# Mutational analysis of a minibinder against an Arcobacter sigma factor domain protein

The target is the RNA polymerase sigma factor 70 region 4 type 2 domain-containing protein from Arcobacter sp. FWKO B.

Target sequence: MAVLDITGAVASNIKILQGELKNEKELIEVLKKRLTKKEFKVFVAMEEGIDESKIADMVKMDEDGVAETYQTVIKKLNQEKLKQELTL

Starting binder: PSIAELEAEVAELAKHVSDKEGAEIHRRYVAMKPGQIAGAEAAGDTKKAAMLRRMLRRAVENRIEQLRYLLRKALQ

The two are predicted to dock like this:
């Protein structure tokens, strides 16, 4: 189990990043504010490499729902509104 | 292109742009993936290995786009 690098997880999923990301504590605060609780849990668990079947049990979804939620988070991370809040 | 070819593009672009923090963030993230992939393959979990490879490829592709943006900005 790798230790989650939330800064790396956010940066690696953004195509065009116009500025520096906020520090780790502030990044987490923005993510928790703008993502639903399930979206945040799915993103973190996927980035930690946890199996989709286990994530599905953790968040009370089926595996298709987990995959769809993960893609929604990535889409949100690439929206200008959220990118502006994630950066300095 | 292969992930190795994409990383070569990252290295080439990085020669022309100063972004030490972004480079360290990228290096740290991608360095974790081979171990995770090897672990999934050793367990016979081909679905997880494929997912991890997609995540790695996406990270490298995004880094290329980030570096291209920085280069365009530096050339203004």

All structures and binding outcomes here are computer predictions, not measurements.

## 1. D45K

D45K ranks better than the starting design. Asp45, in a binder loop, lies close to the like-charged target Asp51, whereas Lys45 rests against that residue and forms a salt bridge with it. The gain probably comes from turning a repulsion into an attraction. This design becomes the baseline for the next comparison.

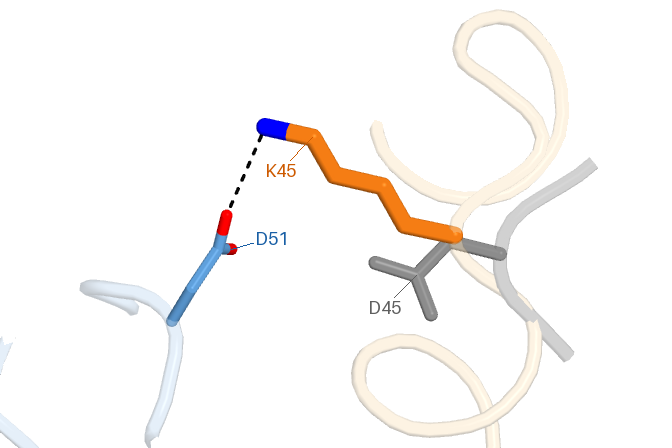
D45K beside target Asp51, with the old side chain in gray, the new one in orange and the target in blue. In every panel, a dashed line is a polar contact in that particular model; the text goes by what most predictions agree on, which may be fewer bonds.

## 2. R28T

R28T scores far below the baseline. Arg28, on binder helix 2, forms a salt bridge with target Asp5. The short, neutral threonine finds no lasting partner, and binder Ile25 also loses its packing against target Thr7. Reach and positive charge may both matter here, and Arg28 stays.

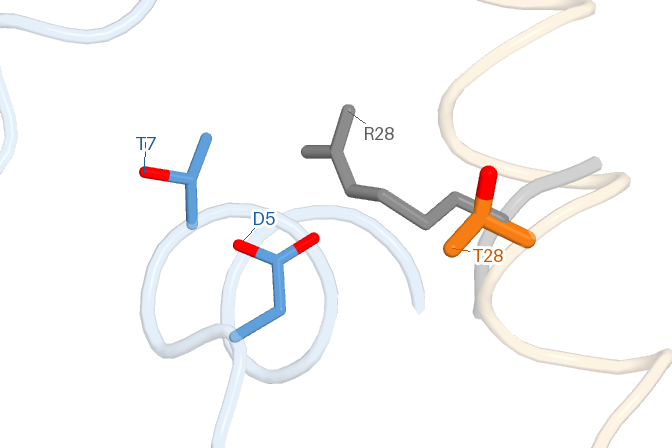
R28T with target Asp5 and Thr7.

## 3. Y29D

Predicted binding is far weaker with Y29D. Tyr29, on binder helix 2, lies against target Gly8, Ala9, Ser12 and Glu47, and hydrogen bonds to Glu47. The aspartate design cannot be placed on the target with confidence, so its contacts are unknown. A plausible explanation is that it removes a broad packing surface while bringing a negative charge toward the glutamate. The mutation is dropped.

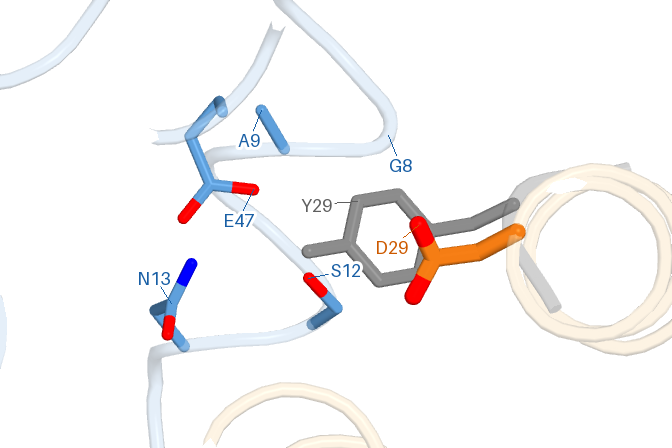
Y29D with target Gly8, Ala9, Ser12, Asn13 and Glu47.

## 4. Y69H

Y69H is predicted to be harmless, ranking about level with the baseline. Like the tyrosine it replaces on binder helix 3, histidine packs against target Ile16 and Gln18. It adds a hydrogen bond to Gln18 without evident benefit, so either ring seems adequate. The baseline keeps Tyr69.

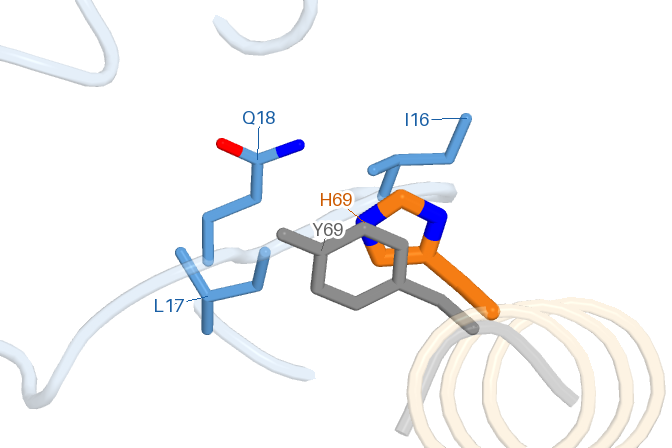
Y69H with target Ile16, Leu17 and Gln18.

## 5. R28E

R28E is computed to be strongly unfavorable. The salt bridge to target Asp5 disappears, Glu28 makes no stable contact, and the binder shifts on the target. Binder Ile25 leaves target Thr7, binder Tyr29 leaves target Gly8, and binder Lys45 loses its salt bridge to target Asp51. Repulsion from Asp5 may drive this wider disruption. Arg28 is retained.

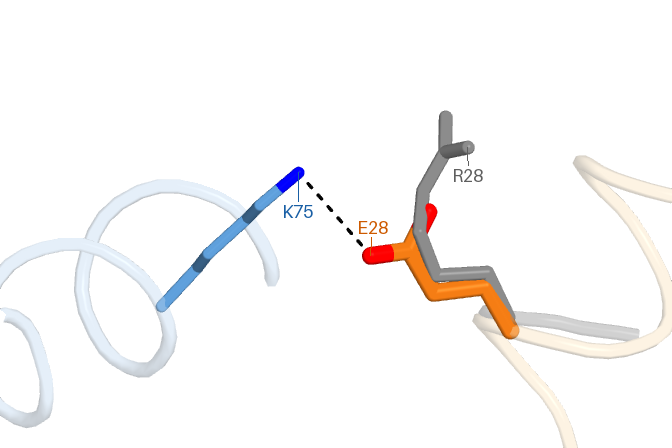
R28E with target Lys75, the old binder overlaid on the new pose.

## 6. M51D

M51D ranks worse than the baseline. Met51, on binder helix 3, packs against target Met46. Aspartate gives up that contact and places a negative charge near target Glu52, both likely costs. Binder Lys47 also loses a salt bridge to target Glu63, and binder Arg58 comes away from target Ile74. The baseline is unchanged.

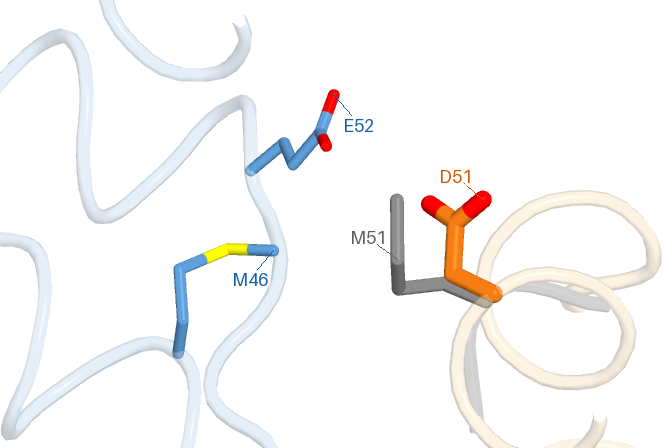
M51D with target Met46 and Glu52.

## 7. Y29F

Y29F is predicted to be harmful. Phenylalanine still covers target Gly8, Ala9 and Ser12, but without the hydroxyl it neither hydrogen bonds to nor packs against target Glu47. Binder Arg58 picks up polar contacts with target Asn13, Glu47 and Tyr70, while binder Lys47 and Lys48 lose salt bridges and binder Met51 leaves target Met46. The penalty is smaller than for Y29D, suggesting that the ring and the hydroxyl each contribute. Tyr29 stays.

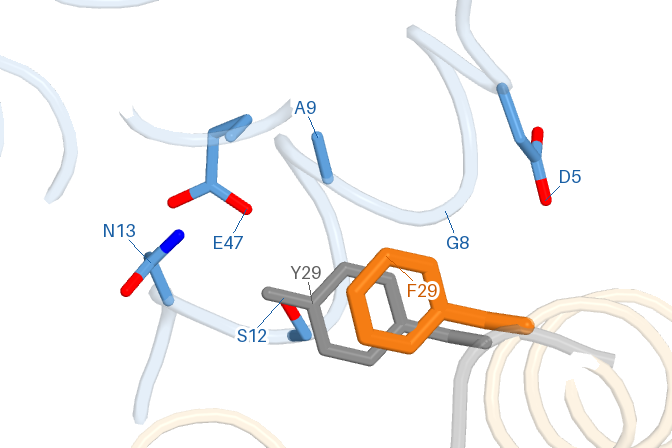
Y29F with target Asp5, Gly8, Ala9, Ser12, Asn13 and Glu47.

## 8. R28K

R28K scores below the baseline. Lysine preserves the positive charge but does not hold the salt bridge to target Asp5, perhaps because it is shorter than arginine and lacks its forked, hydrogen-bonding tip. The drop is milder than with threonine or glutamate, so the charge itself may have some value. The mutation is not kept.

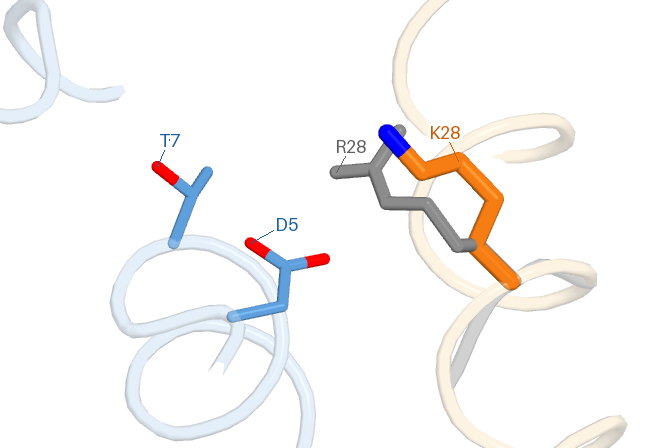
R28K with target Asp5 and Thr7.

## 9. A59I

With A59I, predicted binding is much weaker. Ala59, on binder helix 3, only grazes target Ser12, while isoleucine packs against it. Binder Lys48, Met51 and Arg58 gain contacts, but binder Asn62 loses its packing against target Ile14 and Lys15, as does binder Ile25 against target Thr7. The branched side chain may be too bulky for the space, prying neighboring surfaces apart. Ala59 remains.

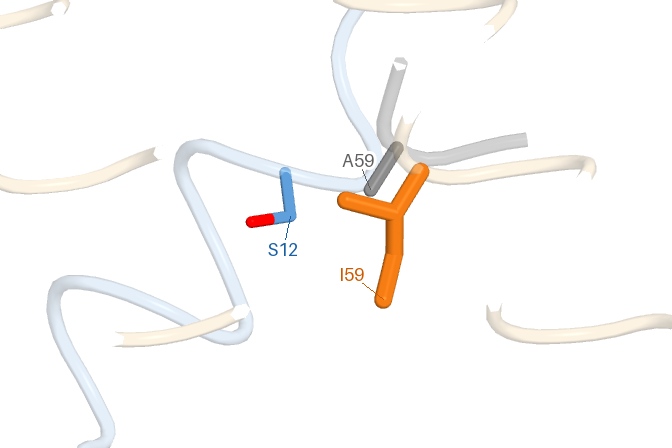
A59I with target Ser12.

## 10. R58I

R58I ranks about the same as the baseline. Arg58, on binder helix 3, rests against target Ile74, whereas isoleucine only brushes target Ser12 and Asn13. Binder Lys45 also ends up near the like-charged target Lys54. The arginine's contact appears to contribute little, but the replacement offers no gain and is not adopted.

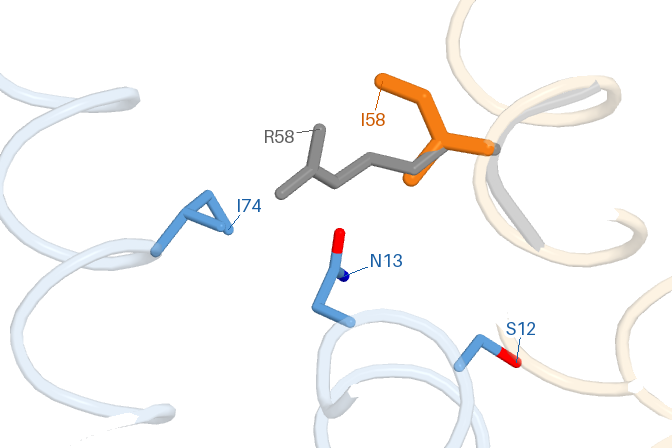
R58I with target Ser12, Asn13 and Ile74.

## 11. K33R

K33R is predicted to be helpful. Lys33, on binder helix 2, hardly reaches target Glu47, but arginine forms both a salt bridge with its side chain and a hydrogen bond to its backbone. Binder Gln36 gains a hydrogen bond to the backbone of target Glu48, and binder Lys48 packs against target Asp51, although binder Arg58 leaves target Ile74. Arginine's length and multiple hydrogen bond donors probably suit this acidic patch. K33R joins D45K in the baseline.

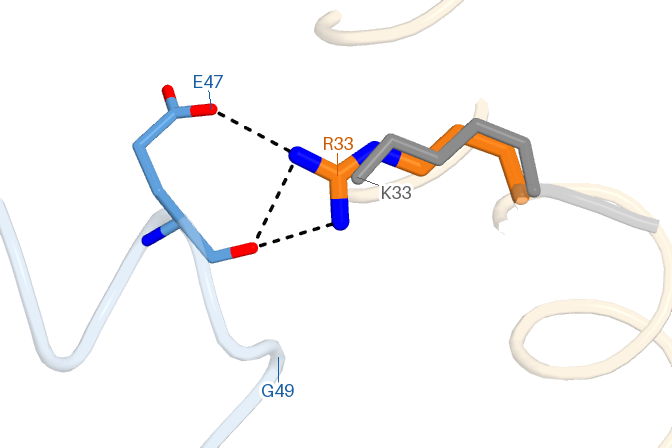
K33R with target Glu47 and Gly49.

## 12. I25Y

I25Y ranks worse than the updated baseline. Ile25, on binder helix 2, packs against target Thr7, and tyrosine extends that contact to Ala11. Binder Gln66 gains a main-chain hydrogen bond with target Lys15, but packing is lost between binder Glu65 and that lysine, and between binder Lys48 and target Asp51. The larger ring may disturb the fit elsewhere, though the contacts give no clear cause. Ile25 is kept.

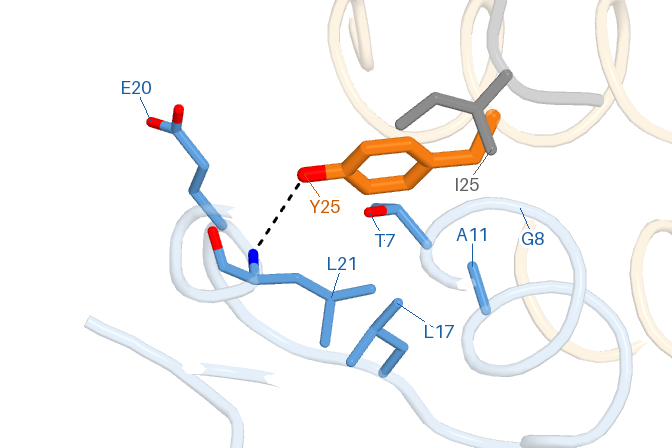
I25Y with target Thr7, Gly8, Ala11, Leu17, Glu20 and Leu21.

## 13. M55F

M55F is computed to be unfavorable. Met55, on binder helix 3, lies against target Glu47, while phenylalanine contacts target Met46 and Tyr70 instead. Binder Lys48 shifts its packing from target Asp51 to Gly49, binder Ala59 settles against target Ser12, and binder Glu65 leaves target Lys15. A rigid ring may follow this surface less well than the flexible methionine, which is retained.

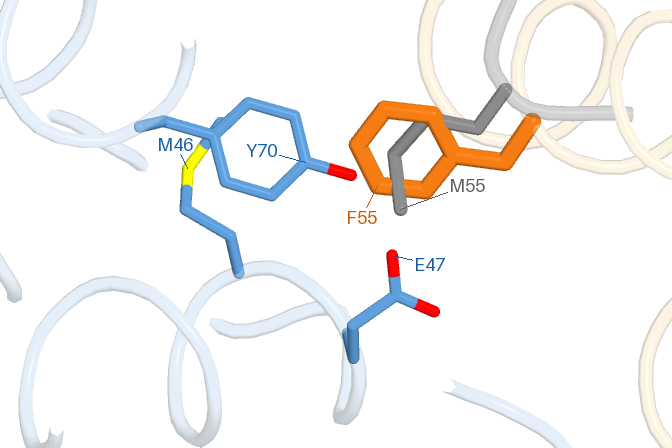
M55F with target Met46, Glu47 and Tyr70.

## 14. M51R

M51R scores above the baseline. Arginine keeps methionine's packing against target Met46, adds packing against Glu52, and hydrogen bonds to the backbones of target Met46 and Ile50. Elsewhere, binder Lys45 replaces Lys48 in packing against target Asp51, and binder Gln66 moves from the backbones of target Ala11 and Ile14 to Leu17. Together with M51D, this suggests that the site suits a long side chain with a positive, hydrogen-donating tip. The baseline becomes D45K+K33R+M51R.

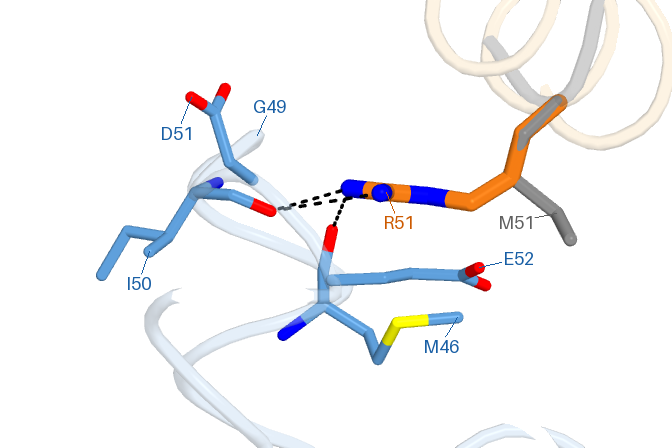
M51R with target Met46, Gly49, Ile50, Asp51 and Glu52.

## 15. L52E

Predicted binding is weaker with L52E. At this position on binder helix 3, leucine and glutamate alike make only glancing contact with target Gly49. However, binder Gln36 and Arg51 lose their hydrogen bonds to the backbones of target Glu48 and Met46, respectively, and binder Gln66 returns to its earlier partners. The effect seems indirect, possibly from an added negative charge near the acidic patch. Leu52 stays.

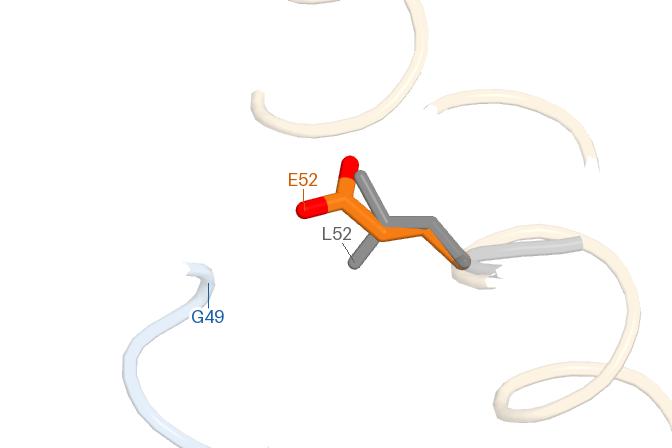
L52E with target Gly49.

## 16. M55I

M55I ranks worse than the baseline. Isoleucine packs against target Tyr70 instead of Glu47, and binder Tyr29 also loses its packing against that glutamate. A new hydrogen bond from binder Arg58 to target Tyr70 does not compensate. Both replacements for Met55 give up target Glu47, which suggests that this contact matters. The methionine is kept.

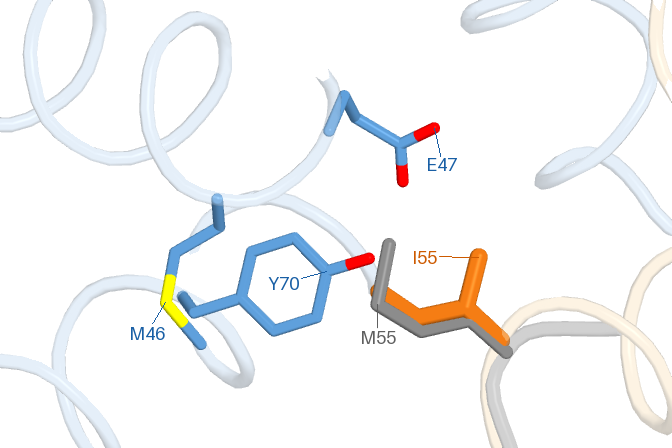
M55I with target Met46, Glu47 and Tyr70.

## 17. R58Q

R58Q is computed to be neutral. In this baseline, binder Arg58 merely skims target Ser12 and Asn13, and glutamine skims only Ser12. As with R58I, little seems to depend on this side chain. The baseline is unchanged.

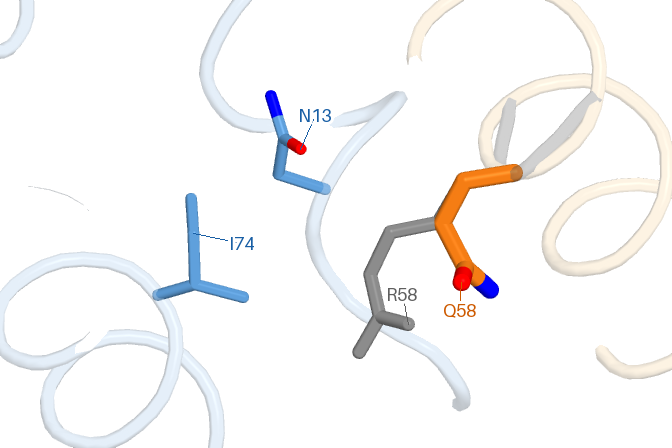
R58Q with target Asn13 and Ile74.

## 18. R28K

R28K, now made on D45K+K33R+M51R, scores about level with the baseline. The salt bridge to target Asp5 is lost again, this time along with the packing of binder Ile25 against target Thr7. These contacts do not explain why the penalty in design 8 is absent. The added interactions of binder Arg33 and Arg51 may make the loss easier to tolerate. Arg28 is retained.

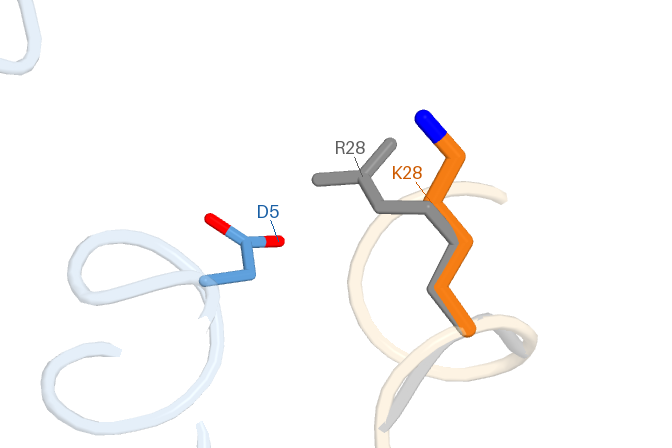
R28K with target Asp5.

## 19. K48T

K48T is predicted to be harmless, though no improvement. Lys48, on binder helix 3, forms a salt bridge with target Asp51 and a hydrogen bond to the backbone of target Gly49. Threonine replaces these with a hydrogen bond to Asp51, which may suffice because binder Lys45 already pairs with that charge. The baseline keeps Lys48.

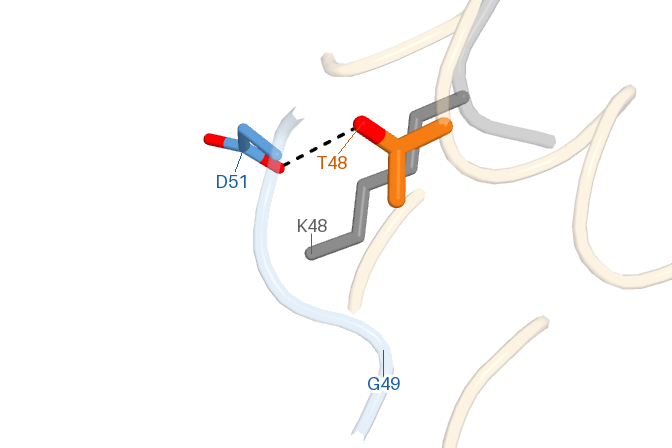
K48T with target Gly49 and Asp51.

## Final design and target preferences

The best design is D45K+K33R+M51R, which ranks far better than the start and has a confidently predicted interface.

Final binder: PSIAELEAEVAELAKHVSDKEGAEIHRRYVAMRPGQIAGAEAAGKTKKAARLRRMLRRAVENRIEQLRYLLRKALQ

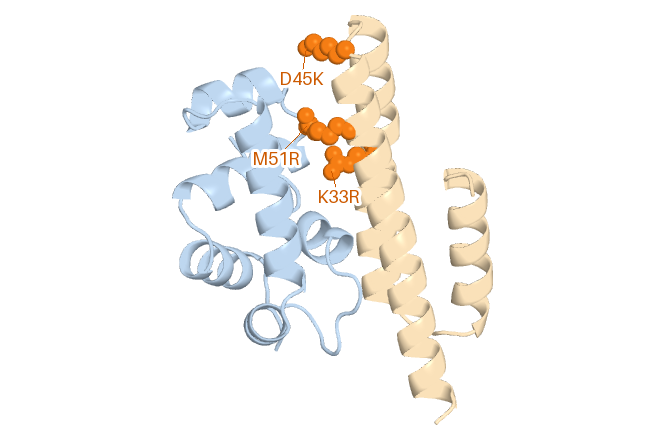
The final complex, with the target in pale blue, the binder in pale orange and the side chains that differ from the start as orange spheres.

The predictions favor long, positively charged side chains facing the target's acidic stretch from Glu47 to Glu52. On the binder, Lys45 pairs with target Asp51, Arg33 engages target Glu47, and Arg51 packs against target Met46 and Glu52. Both arginines also hydrogen bond to the target backbone.

The other favored binder residues are tyrosine at 29, whose ring covers target Gly8, Ala9 and Ser12 while its hydroxyl reaches Glu47, and a flexible methionine at 55 against the same glutamate. Binder position 28 favors a positive charge near target Asp5, with arginine the safer choice because lysine matches it only in the improved background. Binder Asn62, Glu65, Gln66 and Tyr69 extend the interface along the target loop from Ile14 to Gln18. Of these only Tyr69 is varied, and it accepts histidine. Binder positions 48 and 58 also tolerate the substitutions tried.

The predictions disfavor acidic residues at binder positions 28, 29, 45, 51 and 52, extra bulk in place of Ile25 or Ala59, and an aromatic or branched residue at 55. Several of these mutations add contacts yet rank worse, so each new contact needs to be weighed against those it displaces.